The target is an Mth938-like domain-containing protein from Gammaproteobacteria, and the sequence shown may be a single domain of it. Its site combines strands near the start of the chain with a helix bearing both charged and nonpolar side chains.

Target sequence: MDNQAGATIKKEVTDNLHIKSYAPNFFRLNDESEWHNTSILLQNKEVLTDTTLLPATFDEITEAHIQAWISRKPTLVLIGTGNKMEFLAPQWRALLYQNGIGVETMATESLCRTFAILAAEDRNALGVFFPIIEA

The starting design, a 91-residue minibinder: GIYESEVYRIKDKDGKTLLLELSEEQYKTFVDFFKSDGILRYNKYSEDGEIDIEFDEDIYDLVKELLEENEEILKDNREELLKYLEEFKNQ

Predicted complex (target, then binder):
């Protein structure tokens, strides 16, 4: 068998945390930890729920939260805003931009999938996950 | 429903790599497509589910064809996958 003949597809393993499975009010990480009825913040090998870093809902983000994210020196901030994509307030986007940090918001479902890629790429992204809520 | 997925690395014969986030069903569709197309080579010593692919065409064109032929099962990931294919092509 000629091992030089083609492409391969293989499961990627990373030590950086990301979402492995999700459902309304539920996240399971690749380290098998489960998080229920709570927002979470992921960066590299850390999962954080400290209220100084993370409010319970997207609408409750304050300047103190933004400054705390900045101090963690991420390359970019990605926010899963819940069931539907919402825009981050212009003053918070400006603050992150002024510190050289990109920011994107998306529905939490989209972030769960996107963040897994970024974690595998070792991008030092900071992911803020507000849970999906049942209708 | 719970959505569950893994990240997979595709590496072509030239060493270029692409990362894809796929559910188990999507991964199986990927593998079955490459096995059924008649241009695949196989490696009996596959580790951890690796599939060796040998083909006459650019892997970009084959993955694009996969997306087109399996639009329904890959619908939710289509834009993301196309984005990564463009990065792969330009790499």
């Amino acid at each position: 068998m000629d091992n030089q003949a083609g492409a391969t597809i293989k499961k990627e393993v990373t030590d950086n945390l990301h979402i492995k499975s999700y459902a309304p009010n539920f996240f399971r990480l690749n380290d098998e930890s489960e998080w229920h009825n709570t927002s979470i913040l992921l960066q590299n090998k850390e999962v954080l729920t400290d209220t100084t870093l993370l409010p319970a809902t997207f609408d409750e983000i304050t300047e103190a939260h933004i400054q705390a994210w900045i101090s963690r020196k991420p390359t970019l901030v990605l926010i899963g805003t819940g069931n539907k994509m919402e825009f981050l307030a212009p003053q918070w986007r400006a603050l992150l931009y002024q510190n050289g940090i990109g920011v994107e918001t998306m529905a939490t479902e989209s972030l769960c999938r996107t963040f897994a890629i970024l974690a595998a790429e070792d991008r030092n992204a900071l992911g803020v996950f507000f849970p999906i809520i049942e209708a | 429903g719970i959505y569950e997925s893994e990240v997979y690395r595709i590496k072509d014969k030239d060493g270029k790599t692409l990362l894809l986030e796929l559910s188990e069903e999507q991964y199986k569709t990927f593998v079955d497509f490459f096995k059924s197309d008649g241009i695949l080579r196989y490696n009996k010593y596959s580790e951890d589910g690796e599939i060796d692919i040998e083909f006459d065409e650019d892997i970009y064109d084959l993955v694009k064809e996969l997306l087109e032929e399996n639009e329904e099962i890959l619908k939710d990931n289509r834009e993301e996958l196309l984005k990564y294919l463009e990065e792969f092509k330009n790499q």

All structures and outcomes here are computed rather than measured, so real binding may differ. Target residues are always identified as such; all others are the binder's.

Is threonine in place of Ile10 predicted to weaken binding relative to the start, the first working design? Yes, far weaker binding is expected. Ile10, in the binder's first strand, rests against target Ile9. Threonine is smaller and more polar, so it probably suits that nonpolar partner poorly, though the variant cannot be placed reliably on the target.

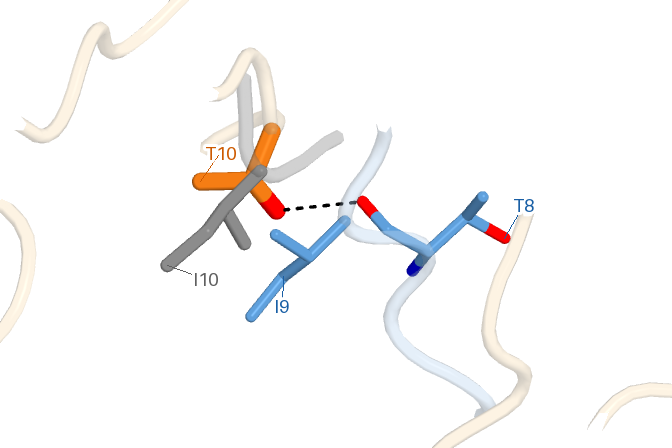
Threonine in place of Ile10 near target Thr8 and Ile9, with the old side chain gray, the new one orange and target residues blue. These views use one predicted model apiece and draw its polar contacts as dashes; some don't hold up in repeat predictions, and the text doesn't count them.

What happens to predicted affinity with tryptophan in place of Glu6? It holds steady. This first-strand glutamate touches target Lys11 and forms a salt bridge with target Lys20. Tryptophan lies against both lysines, which may offset the lost bridge, as may a new one between Asp76 and target Arg113. The edit is not kept.

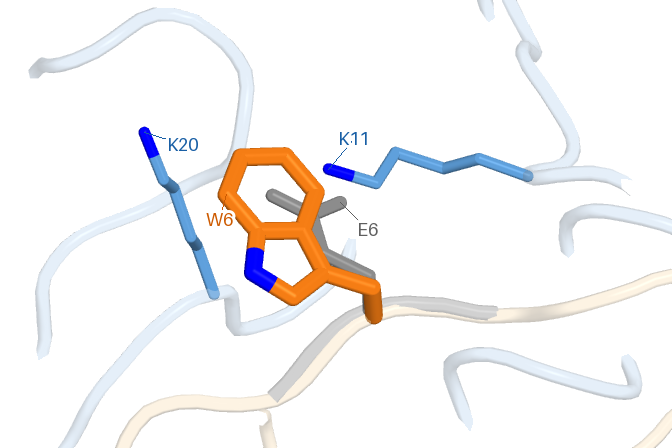
Tryptophan in place of Glu6, beside target Lys11 and Lys20.

Is modelled binding lost with tryptophan in place of Gly49? No, it is preserved. The loop glycine only grazes target Ile9, whereas tryptophan makes a backbone hydrogen bond to it. Ile51 also gains contacts with target Ala7, and Asp76 with target Arg113. These additions bring no clear benefit, and the working design stands.

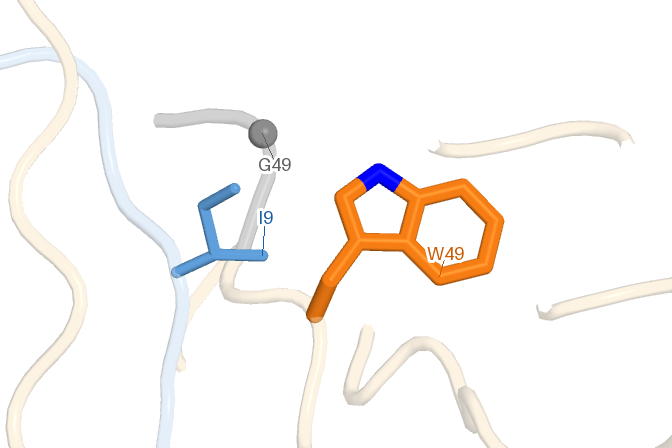
Tryptophan in place of Gly49 near target Ile9, with the old binder overlaid on the new pose.

True or false: phenylalanine in place of Ser5, with isoleucine in place of Asp52, leaves modelled binding about equal? False; this design is predicted to bind better. Ser5, in the first strand, offers only a backbone hydrogen bond to target Lys20. Phenylalanine keeps it and nestles among target Ile19, Lys20, Tyr22, Cys112, Arg113 and Ala116, plausibly filling a pocket between strand and helix. In the fourth strand, Ile52 settles against target Thr8, which aspartate hardly reached. Either edit could be responsible, and both enter the working design.

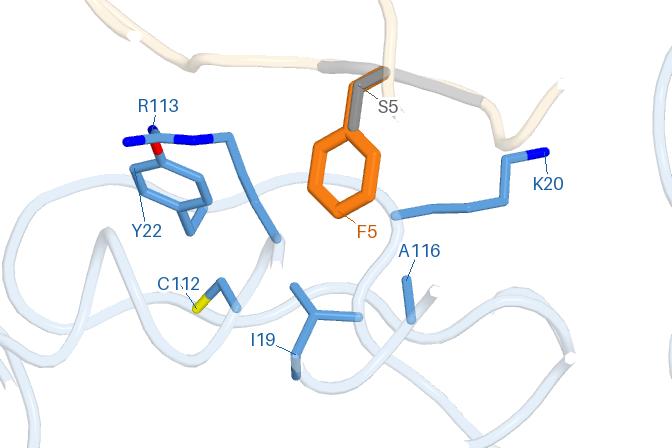
Phenylalanine in place of Ser5, among target Ile19, Lys20, Tyr22, Cys112, Arg113 and Ala116.

Is arginine in place of Val7 expected to give a stronger binder, a weaker one or no change? A far weaker one is predicted. Val7, in the first strand, pairs its backbone with target Glu12 and sits against the target's helix. A long, charged side chain probably cannot fit there, although the variant's placement is too uncertain to tell. Valine stays.

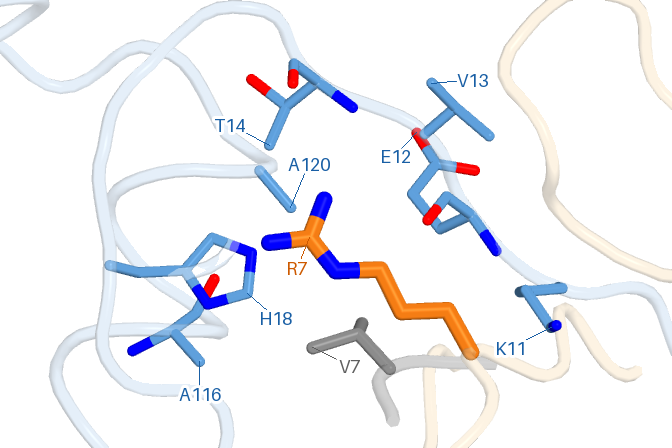
Arginine in place of Val7, overlaid on the earlier pose, with target residues including Glu12, Ala116 and Ala120.

Is poorer binding predicted with arginine in place of Glu6 and isoleucine in place of Glu80? Yes, much poorer binding is expected. Arg6 replaces a salt bridge with positive charge close to target Lys11 and Lys20. In the fourth helix, Ile80 gives up glutamate's hydrogen bond to target Ser110 and salt bridge to target Arg113, and merely brushes target Thr114. Both changes could hurt, and neither is kept.

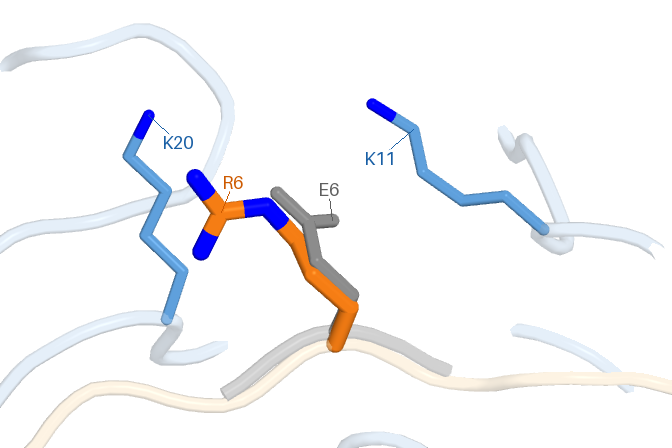
Arginine in place of Glu6, beside target Lys11 and Lys20.

How does predicted affinity respond to proline in place of Glu21? It rises, and proline joins the working design. The second-strand glutamate forms a salt bridge with target Arg113. Proline loses the bridge but touches both target Arg113 and Ile117, while Ile59 gains contact with target Ala7. A compact nonpolar ring may suit this face of the helix better than a charge does.

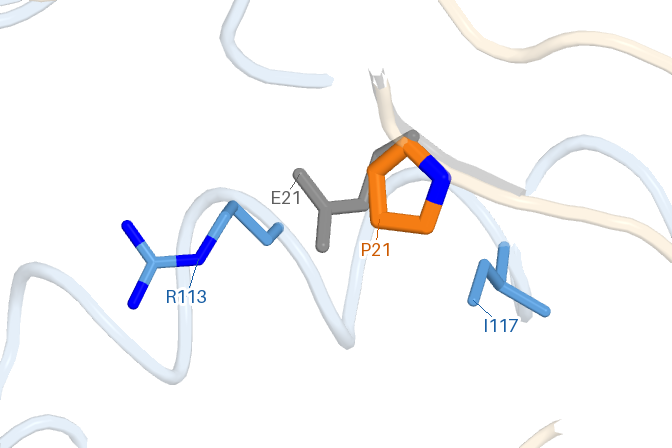
Proline in place of Glu21, beside target Arg113 and Ile117.

Is computed binding lost with serine in place of Glu4? No, it stays about the same. This first-strand position trades packing against target Ser21 for a hydrogen bond to it, apparently an even exchange. The working design keeps glutamate.

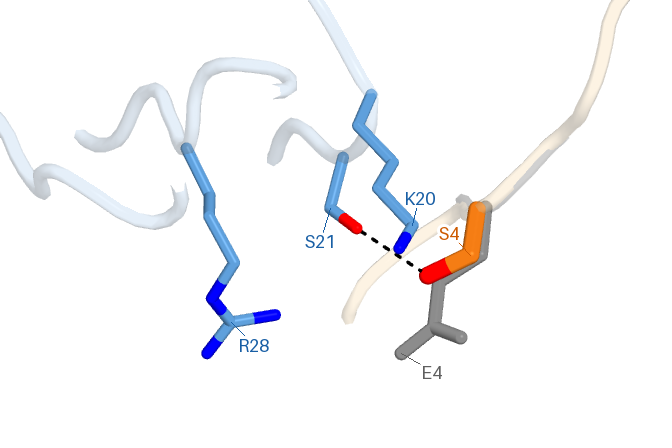
Serine in place of Glu4, near target Lys20, Ser21 and Arg28.

True or false: the current working design is expected to bind about equally with threonine in place of Ile10? False; predicted binding is again far worse. Isoleucine still meets target Ile9, and the variant again has no dependable pose. The intervening gains do not seem to make this nonpolar contact dispensable, and Ile10 remains.

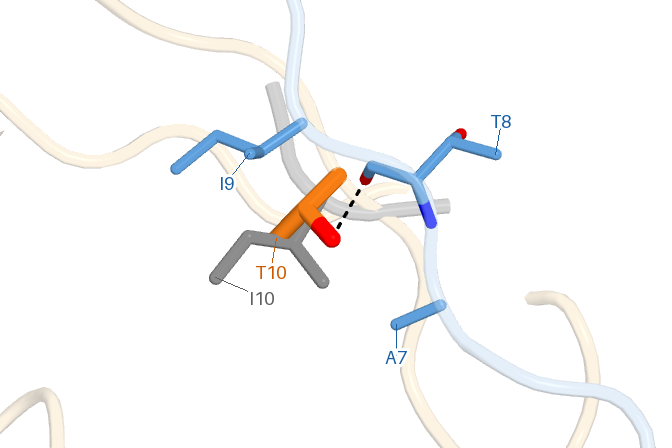
Threonine in place of Ile10, near target Ala7, Thr8 and Ile9.

Where does glutamine in place of Glu6 belong: stronger, weaker or unchanged? Predicted binding is essentially unchanged, and the edit is set aside. Glutamine keeps the contact with target Lys11 but loses the salt bridge to target Lys20. Like tryptophan earlier, it suggests that this bridge is optional.

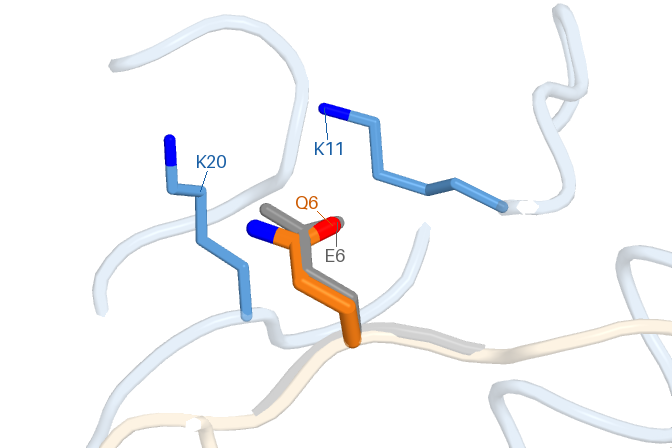
Glutamine in place of Glu6, beside target Lys11 and Lys20.

Is weaker binding predicted with methionine in place of Tyr3 and glutamine in place of Tyr84? No, comparable binding is expected. In the first strand, Met3 preserves both the backbone hydrogen bond and the packing with target Tyr22. In the fourth helix, Gln84 loses a hydrogen bond to target Thr114 but still touches target Ile117. Neither edit is carried forward.

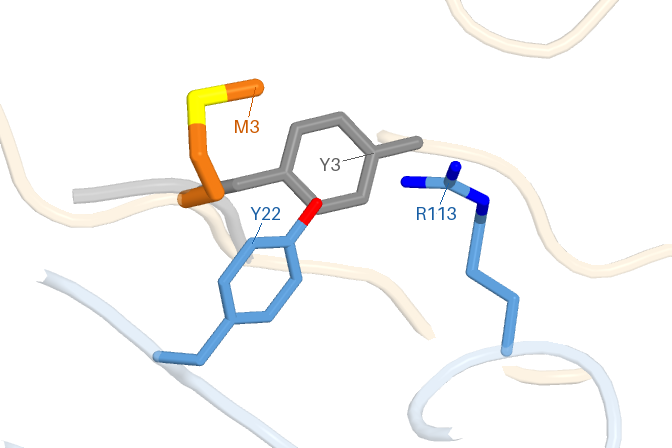
Methionine in place of Tyr3, near target Tyr22 and Arg113.

What does aspartate in place of Glu72 do to modelled affinity? It leaves it about level. Neither acid makes lasting contact with the target from this third-helix position. A hydrogen bond appears between Glu50 and target Thr8 without evident benefit, and the working design stands.

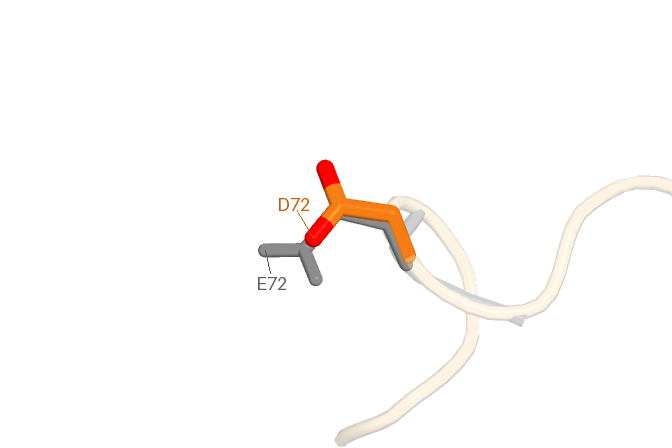
Aspartate in place of Glu72, with no target residue near enough to draw.

Is computed binding lost with glutamine in place of Arg9? No, it is predicted to hold. Both residues pair the first strand's backbone with target Lys10. Glutamine replaces arginine's salt bridge and packing at target Glu12 with a hydrogen bond, which seems sufficient. Arginine stays.

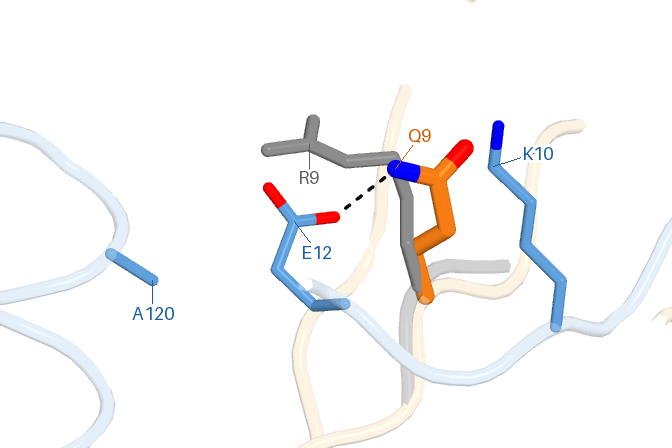
Glutamine in place of Arg9, near target Lys10, Glu12 and Ala120.

True or false: a design with tyrosine in place of Phe5 and tryptophan in place of Tyr84 matches the working design? False; it is predicted to bind worse and is dropped. Tyr5 adds hydrogen bonds to the backbone of target Ile19 and Cys112 but loses touch with target Ala116. Trp84 trades the hydrogen bond to target Thr114 for broader packing along the helix, and Ile59 leaves target Ala7. The pocket may accommodate a hydroxyl poorly, but the two edits' effects cannot be separated.

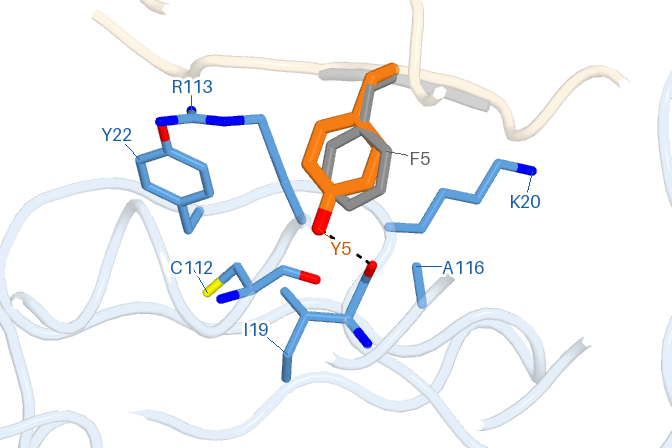
Tyrosine in place of Phe5, among target Ile19, Lys20, Tyr22, Cys112, Arg113 and Ala116.

Is modelled binding stronger, weaker or unchanged with tryptophan in place of Pro21 and glutamine in place of Arg41? It is predicted to be far weaker, and both are discarded. Tryptophan touches target Arg113 and Ile117 just as proline does, and third-strand position 41 has no stable target contact either way. The contacts do not explain the drop; added bulk or an effect on the binder's fold might.

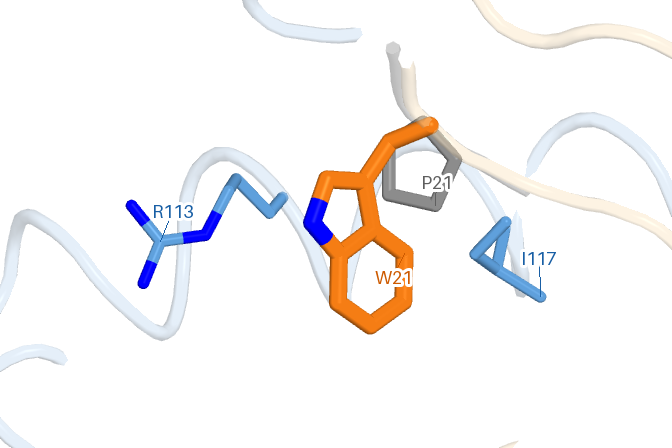
Tryptophan in place of Pro21, beside target Arg113 and Ile117.

Is weaker binding expected with tyrosine in place of Lys11 and phenylalanine in place of Glu54? No, similar binding is predicted. Tyr11 retains the first strand's backbone hydrogen bond to target Thr8. In a loop, Phe54 rests on target Ala5 and Gly6, whereas glutamate scarcely met the target, but Ile53 loses contact with target Ile9. These shifts may cancel, and neither edit is kept.

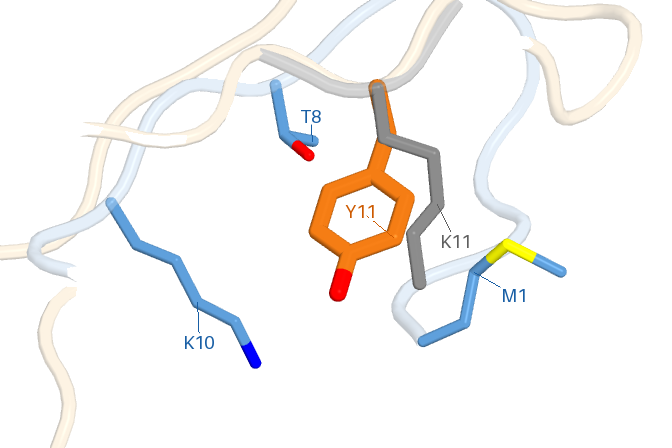
Tyrosine in place of Lys11, near target Met1, Thr8 and Lys10.

What happens to predicted affinity with lysine in place of Asp37? It rises, and lysine enters the working design. Neither residue, in the first helix, contacts the target consistently, and Tyr27 loses its contact with target Ile9. The contacts therefore leave the gain unexplained.

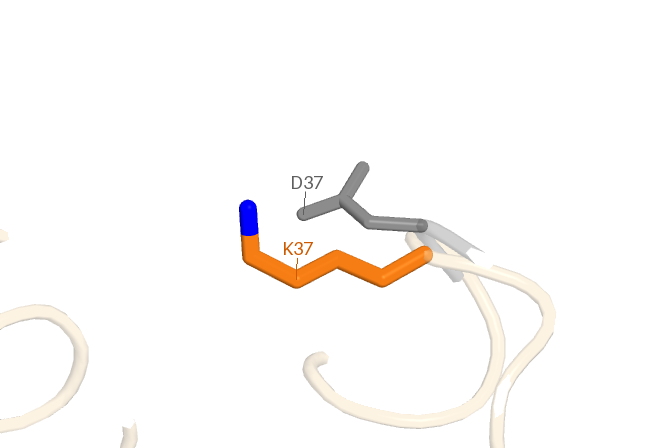
Lysine in place of Asp37, with no target residue near enough to draw.

This last design is the best overall and is predicted to bind far better than the start. It carries Phe5, Pro21, Lys37 and Ile52.

Final sequence: GIYEFEVYRIKDKDGKTLLLPLSEEQYKTFVDFFKSKGILRYNKYSEDGEIIIEFDEDIYDLVKELLEENEEILKDNREELLKYLEEFKNQ

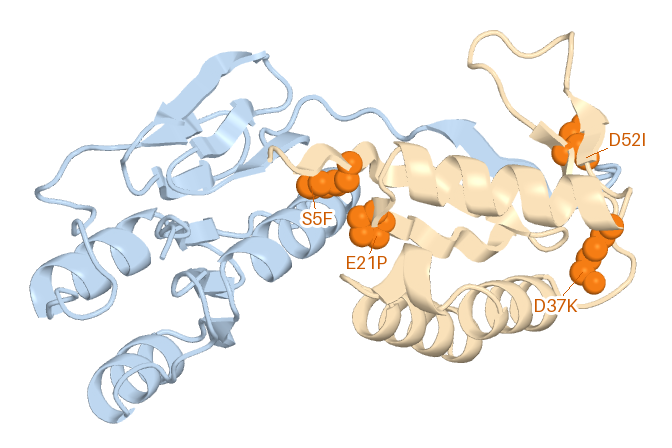
The final complex, with the target pale blue, the binder pale orange and side chains that differ from the start as orange spheres.

The predictions favor a binder that pairs its backbone with the target through positions 3, 5, 7, 9 and 11 of the first strand and 51 and 53 of the fourth. Nonpolar side chains appear to carry much of the interface: a small valine at 7, isoleucine at 10 against target Ile9, and a compact proline at 21 against target Arg113 and Ile117. Phenylalanine in the pocket at 5 and isoleucine at 52 are favored as a pair, and lysine at 37 for reasons that remain unclear. Glutamate at 80 complements target Ser110 and Arg113, while positions 3, 4, 6 and 9 tolerate the neutral replacements tried.

The predictions disfavor threonine at 10 and arginine at 7. With less certainty, because each comes with a second edit, they also argue against positive charge at 6, isoleucine at 80, tyrosine at 5, tryptophan at 21 or 84, and glutamine at 41.